Mutations in a minibinder designed against a hemerythrin HHE cation binding domain protein

The target was the hemerythrin HHE cation binding domain protein from Methylophaga.

Target sequence: MTDSKIKHSDAITFLKKEHREVEEAFAQYEELGPKAYVGKKKLADKICAELIVHTQLEEEIIYPAFLEKISGQKDLIDEAQVEHDGAKTLIEEIQQMQADEELFDAKVKVLSEYIEHHVEEEEKEMFPLMKKSSLDLLLLGEKLTERKQQLSRS

Starting binder sequence: RSSEEREERRFALSIEYLIEQVRRNPGRHAKFYLPIAAALVARRFPRDPGLAIRYLDEIVRRIAAR

Co-folded model of the target and the binder:
């Protein structure tokens, strides 16, 4: 277990990679034809499931570590949590729908804009503060990797 | 049935959803959902900022009219 040859990303690289992956998945959704209901539902459910895991990783590992080491920034985490709660509500609504329902595409579009806004705020505000801090970004990245593996078993 | 008509419908329904979320809890939801509405409008009218601004004004009026 001592072998440091297994490379893992630091926390910021890990999270940015996930952000790019979900942005690509939303772009793939936009490429689906207007009546590709089976593909739309499958892709939307995959996106929703991945977002649930992503937000859980941030809430369990990143936000607590941030609050512990970075003083005076509680408002930033409080706003991120409100954003996560809003996203989870919308995700649950999408998961309960079929892709041929009138509001389905609209809700997926709102979710994509929601995630883009949230991602922009994390990368513009939170990540620079983490880089300047005493946070052990490599250790956090290891924790994110391990926890994601646990959450992805089904 | 045209792709343009579906895109307009999707945009309109997205805006209606956002208006409803803000109206349900205006103090808590406005800070979060209004920027998203602005992003949707800006992307819908990328070459017509005057129209985008008028659309945003209408959204704000509809939220305030509760």
């Amino acid at each position: 277990m001592t072998d440091s040859k297994i490379k893992h990303s630091d926390a910021i690289t890990f999270l940015k990679k996930e952000h790019r992956e979900v942005e690509e998945a939303f772009a793939q959704y936009e490429e689906l034809g207007p009546k590709a209901y089976v593909g739309k539902k499958k892709l939307a459910d995959k996106i929703c499931a991945e977002l649930i895991v992503h937000t859980q990783l941030e809430e369990e590992i990143i936000y607590p570590a941030f609050l512990e080491k970075i003083s005076g920034q509680k408002d930033l985490i409080d706003e991120a949590q409100v954003e996560h709660d809003g996203a989870k509500t919308l995700i649950e609504e999408i998961q309960q729908m079929q892709a041929d329902e009138e509001l389905f595409d609209a809700k997926v579009k709102v979710l994509s804009e929601y995630i883009e806004h949230h991602v922009e705020e994390e990368e513009k505000e939170m990540f620079p503060l983490m880089k300047k801090s005493s946070l052990d970004l490599l250790l956090l990245g290891e924790k994110l990797t391990e926890r994601k593996q646990q959450l992805s078993r089904s | 049935r045209s792709s343009e008509e579906r895109e307009e419908r999707r945009f309109a329904l997205s805006i209606e959803y956002l208006i409803e979320q803000v109206r349900r809890n205006p103090g808590r939801h406005a800070k979060f959902y209004l920027p998203i509405a602005a992003a949707l409008v800006a992307r819908r009218f990328p070459r017509d900022p005057g129209l985008a601004i008028r659309y945003l004004d209408e959204i704000v009026r509809r939220i305030a009219a509760r």

All structures and binding outcomes described here were computed, and none was measured.

Trial 1 changed R to K at position 9, in the binder's first helix. The starting design, serving as the parent, had no reliable placement on the target, so R9 had no assignable contacts. Predicted binding was essentially unchanged. The variant also lacked a dependable pose and was set aside.

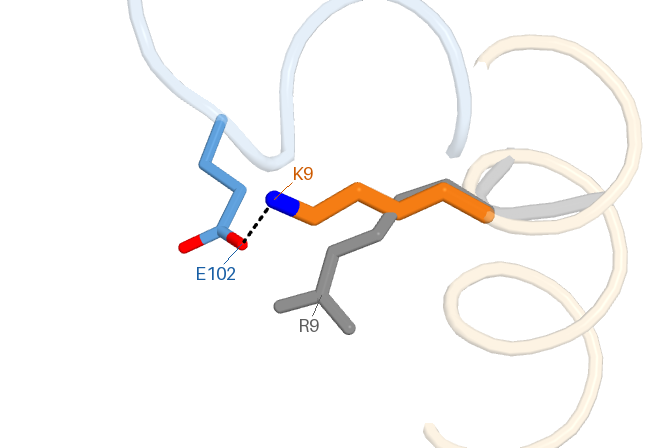
R to K at position 9 near target E102, with the old side chain gray, the new one orange and target residues blue. These views use one predicted model apiece and draw its polar contacts as dashes; only those that persist from model to model count as bonds in the text.

Trial 2 changed L to N at position 18, another first-helix site without known contacts. This mutation was expected to hurt. The placement remained uncertain, leaving no contacts to explain the result.

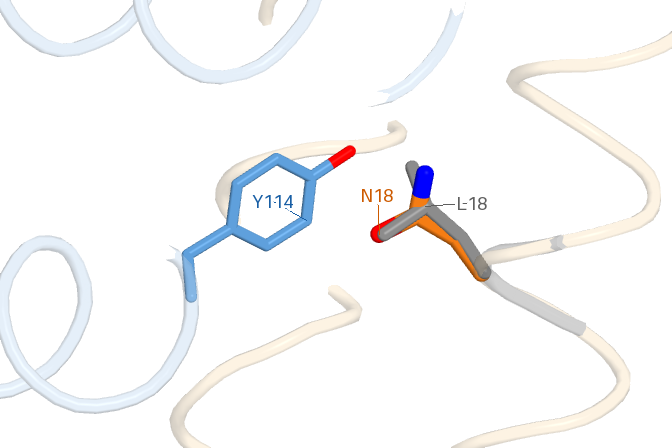
L to N at position 18 near target Y114, with the parent laid onto the variant's pose.

Trial 3 changed R to Y at position 10, whose partners were likewise undefined. The variant was predicted to bind more weakly. It too found no settled position, so the cause was unclear.

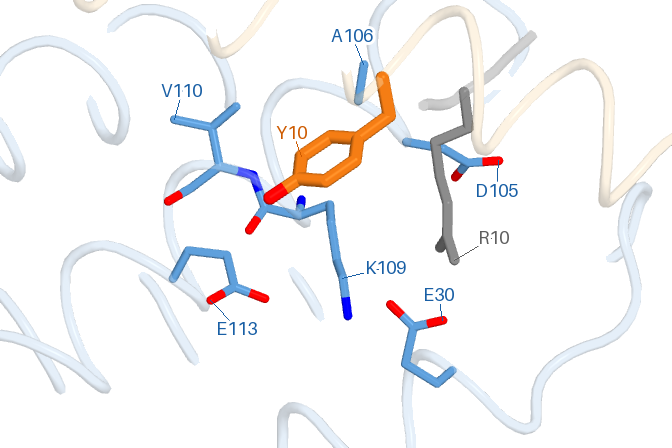
R to Y at position 10, with target E30, D105, A106 and K109.

Trial 4 changed R to K at position 43, in the second helix, where the arginine had no established partner. The mutation was expected to help, and the variant became the parent. A credible pose emerged, with K43 lying against target E113 and forming salt bridges to E113 and E116. Since arginine is also positive, lysine's shorter reach or smaller tip probably suited this acidic pair.

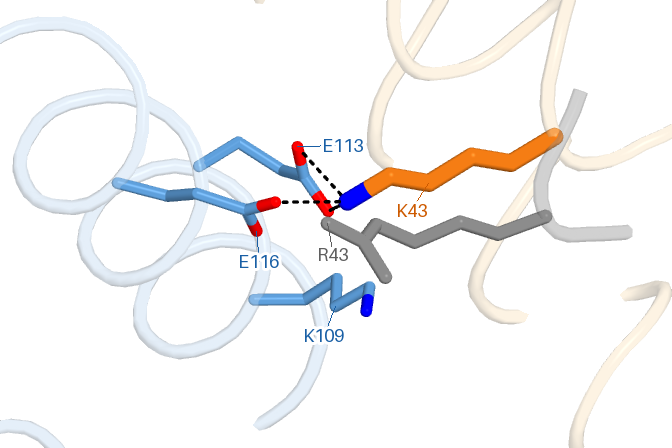
R to K at position 43, with target K109, E113 and E116.

Trial 5 combined R to I at position 10, S to A at position 14 and K to R at position 31. R10 had formed a salt bridge with target E30 and rested on D105, A106 and the similarly charged K109. S14 had hydrogen-bonded to the backbone of target A106, and K31 had touched target E79. Tighter binding was predicted, and all three were carried forward. I10 packed against target D105 and K109, A14 grazed A106 and V110, and R31 formed a salt bridge with E79. Relief of repulsion and the new ion pair may have outweighed the lost bonds, but no mutation could be credited alone.

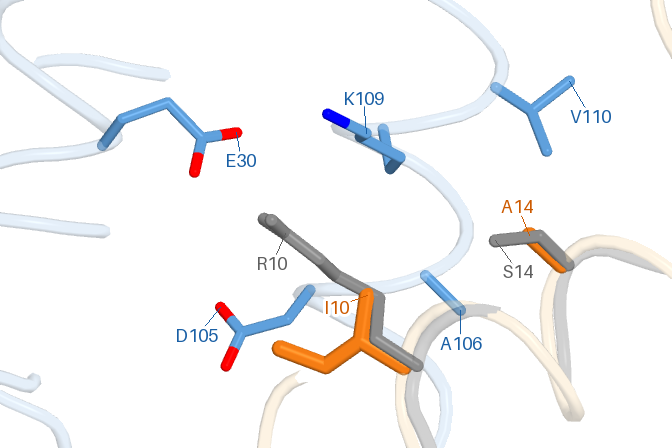
R to I at position 10 and S to A at position 14, with target E30, D105, A106, K109 and V110.

Trial 6 changed K to S at position 43, where the lysine had bridged target E113 and E116. The variant was predicted to bind more weakly. S43 only brushed E113, and binder I36 lost contact with target H117. Serine presumably lacked both the length and the charge to engage the glutamates.

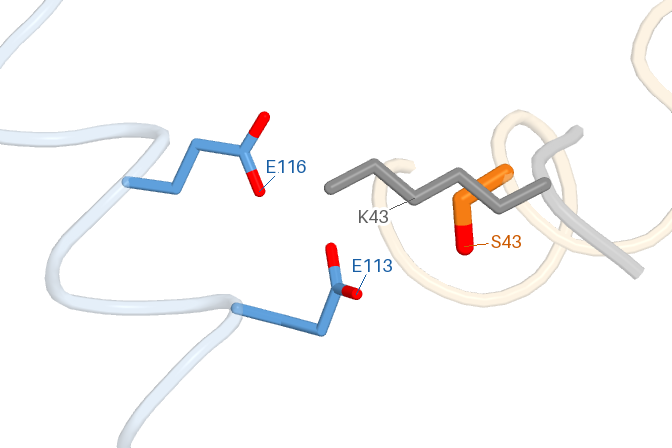
K to S at position 43, with target E113 and E116.

Trial 7 combined R to V at position 6, I to L at position 36 and L to R at position 40. On the target, R6 had touched P34, I36 had lain against E113, Y114 and H117, and L40 against K109 and E113. The set was expected to hurt greatly. No reliable pose remained. Disturbed packing along the second helix was a plausible cause, though the mutations were not separated.

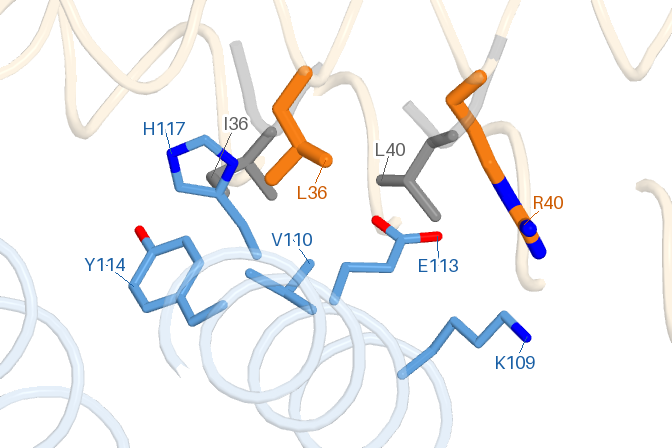
I to L at position 36 and L to R at position 40, with target K109, E113, Y114 and H117.

Trial 8 combined L to T at position 13, L to Q at position 18 and F to L at position 32. L13 had contacted target E102 and L103, L18 target V110, and F32 target V82, E83 and Y114. Much weaker binding was predicted. The placement became uncertain, perhaps because three hydrophobic contact residues became smaller or more polar at once.

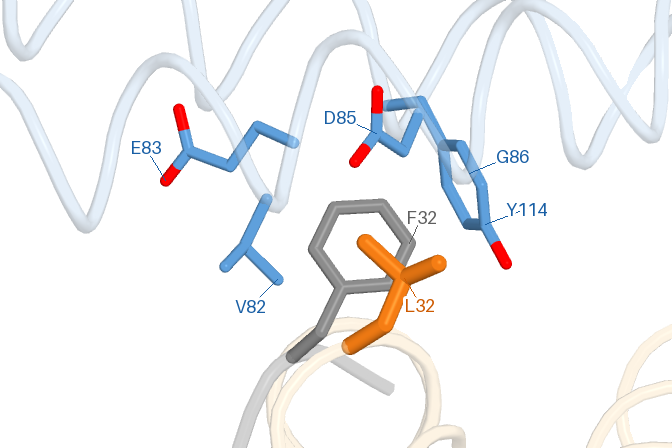
F to L at position 32, with target V82, E83 and Y114.

Trial 9 combined R to L at position 6, R to K at position 28 and L to Y at position 40. R6 had touched target P34, R28 had no consistent partner, and L40 had rested on target K109 and E113. The variant was predicted to bind far more weakly. It could not be placed with confidence. Tyrosine may have crowded the leucine's site, but its effect was not isolated.

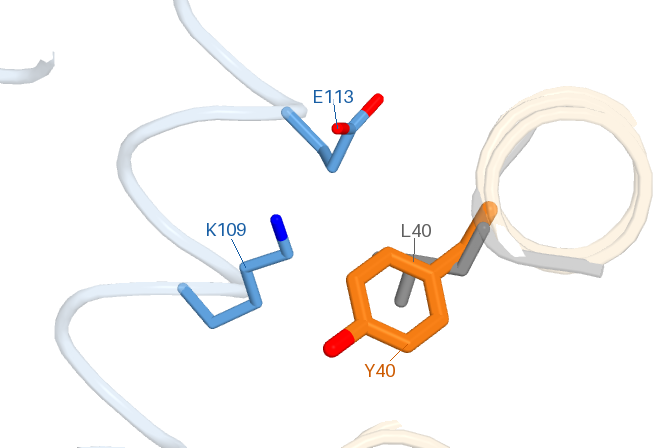
L to Y at position 40 near target K109 and E113, with the variant laid onto the parent's pose.

Trial 10 changed Y to H at position 33, where the tyrosine had packed against and hydrogen-bonded to target Y114. This was expected to help, and the variant became the parent. H33 kept both interactions, while binder L18 gained contact with target Y114 and binder F32 with target H117. The smaller ring probably let its neighbors settle closer.

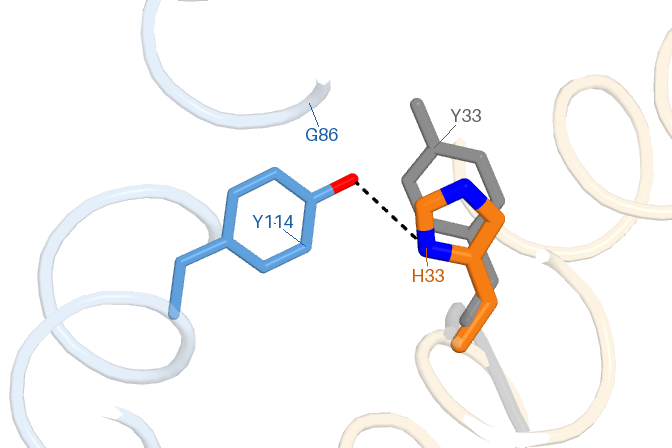
Y to H at position 33, with target G86 and Y114.

Trial 11 changed R to I at position 6. The arginine had touched target P34 and sat near the positive charge of target K40. Little change in binding was predicted, and the parent was retained. I6 still met P34, suggesting that this contact needed no charge and that the nearby repulsion cost little.

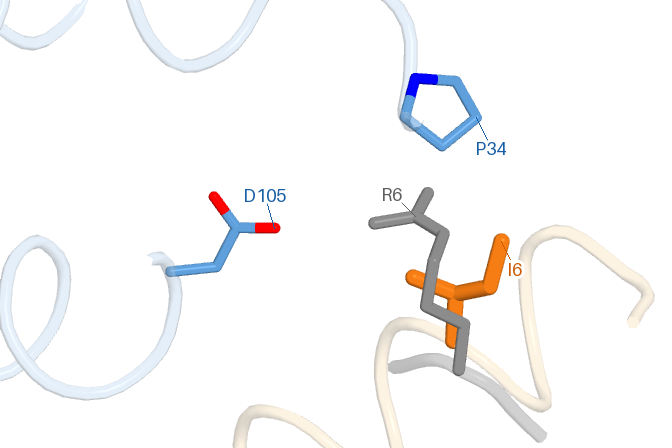
R to I at position 6, with target P34 and D105.

Trial 12 combined L to V at position 13, A to L at position 14 and R to Q at position 31. L13 had contacted target E102 and L103, A14 had grazed target A106 and V110, and R31 had paired with target E79. The combination was expected to hurt badly. The binder shifted, placing V13 against target L103, A106, K107 and V110 and L14 against V110, while Q31 had no lasting partner. Binder R6 moved from target P34 to E30, binder Y17 traded its hydrogen bond to target E93 for one to the G86 backbone, and binder I10 left target D105. Added bulk at position 14 may have forced the shift, although the lost salt bridge could also have mattered.

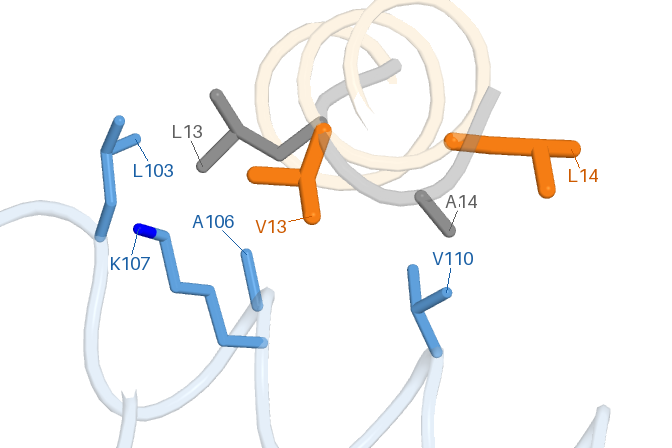
L to V at position 13 and A to L at position 14 near target L103, A106, K107 and V110, with the parent laid onto the variant's pose.

Trial 13 changed F to W at position 32, where the phenylalanine had lain against target E83, Y114 and H117. The variant was predicted to bind about as tightly, and F32 stayed. W32 kept target E83 and Y114 but exchanged H117 for G86, so the site apparently accepted a larger ring without benefit.

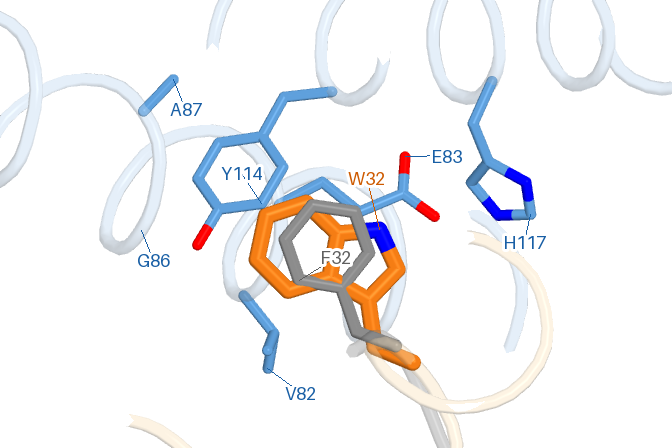
F to W at position 32, with target E83, G86, Y114 and H117.

Trial 14 combined R to E at position 9, A to V at position 14 and K to M at position 43. R9 had formed a salt bridge with target E102, A14 had lightly touched target A106 and V110, and K43 had bridged target E113 and E116. Far weaker binding was predicted. No dependable pose survived. Reversing one positive charge and removing another probably suited this acidic surface poorly, and valine may have added crowding.

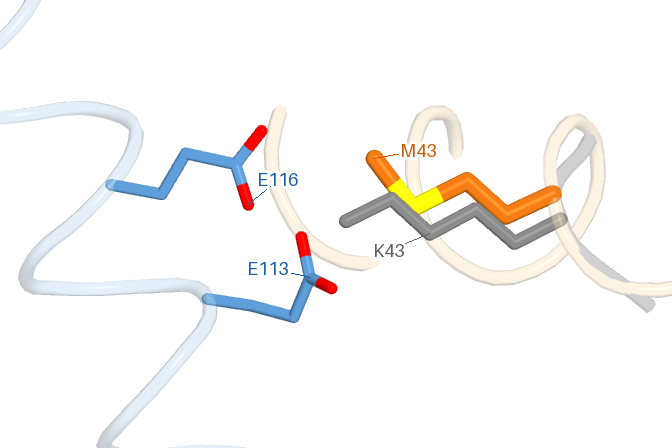
K to M at position 43 near target E113 and E116, with the variant laid onto the parent's pose.

Trial 15 changed L to G at position 40, where the leucine had packed against target K109 and E113. The mutation was expected to hurt severely. G40 made no persistent contact, and binder L13 lost target E102. Leucine likely covered the hydrocarbon stems of K109 and E113, whereas glycine offered no side chain and could have loosened the helix.

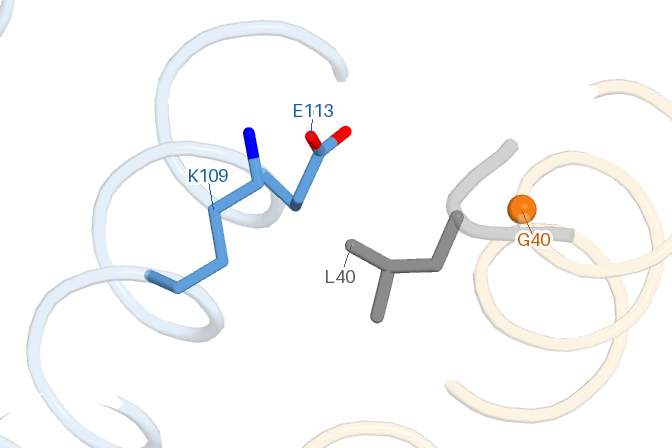
L to G at position 40, with target K109 and E113.

Trial 16 changed L to D at position 18, where the leucine had rested on target V110 and Y114. The variant was predicted to bind much more weakly. D18 scarcely reached V110, and a new salt bridge from binder R6 to target D105 did not compensate. This hydrophobic patch seemed to disfavor polar side chains, consistent with the earlier asparagine and glutamine variants.

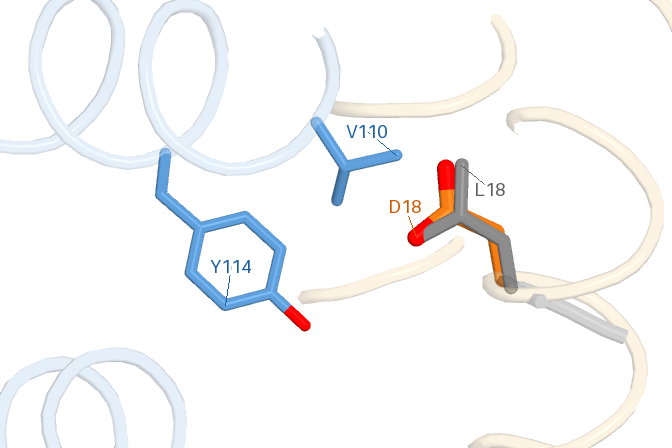
L to D at position 18, with target V110 and Y114.

Trial 17 changed L to E at position 13, where the leucine had contacted target E102 and L103. The mutation was expected to make little difference and was not kept. E13 still touched L103 but placed a negative charge near E102. The contacts did not explain why this was tolerated.

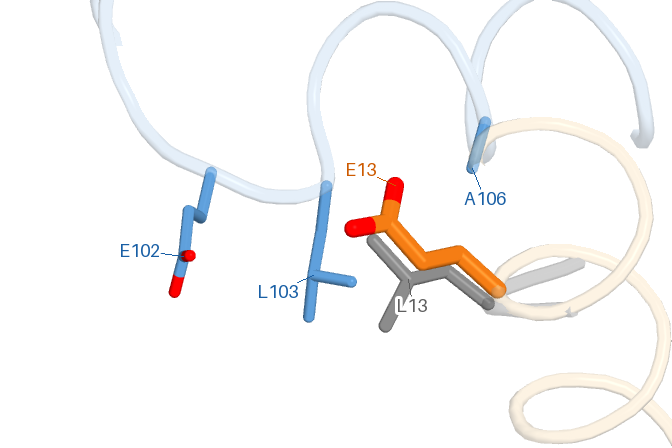
L to E at position 13, with target E102, L103 and A106.

Trial 18 changed P to R at position 35, where the proline had only skimmed target H117. The variant was predicted to bind more tightly and was adopted. R35 formed salt bridges with target E79 and E121. Binder R28 also paired with target E79, and binder H29 hydrogen-bonded to target D85. The long, positive side chain probably exploited acidic groups beyond proline's reach, and removing proline may have steadied the helix.

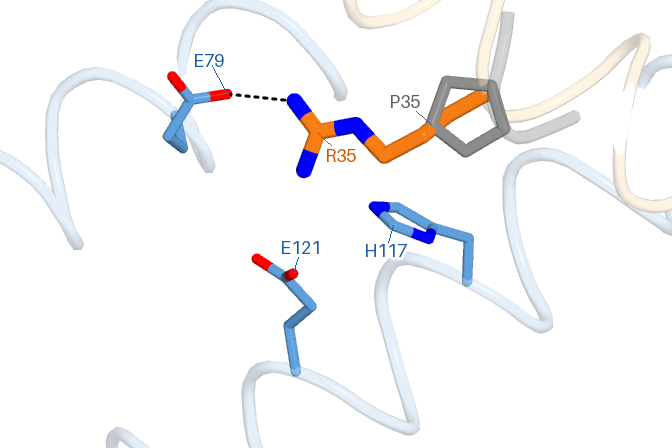
P to R at position 35, with target E79, H117 and E121.

This variant was the best overall, with a confidently modeled interface and far tighter predicted binding than the starting design. It carried the new residues I10, A14, R31, H33, R35 and K43.

Final binder sequence: RSSEEREERIFALAIEYLIEQVRRNPGRHARFHLRIAAALVAKRFPRDPGLAIRYLDEIVRRIAAR

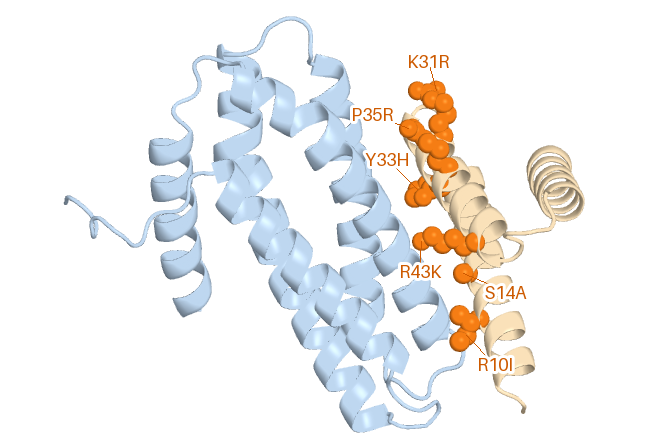
The final complex, with the target pale blue, the binder pale orange and side chains that differ from the start shown as orange spheres.

The predictions favored a hydrophobic center flanked by positive charges, presented by two binder helices. At the center, they favored leucine at position 18 against target V110 and Y114, and leucine at position 40 against target K109 and E113. Target Y114 was also met by binder I36, a large aromatic at position 32 and a hydrogen-bonding histidine, preferred over tyrosine, at position 33. Binder I10 and Y17 extended the packing, though neither was shown separately to help.

Around this center, the predictions favored lysine at position 43 for target E113 and E116, and arginine at position 35 for target E79 and E121. Binder R9 and R28 added salt bridges to target E102 and E79. Positions 6 and 13 each tolerated a very different side chain. The predictions argued against polar residues at position 18, glycine at position 40 and loss of the lysine at position 43. Larger residues at position 14 and replacements for L40 with more bulk also appeared unfavorable, but were seen only alongside other mutations.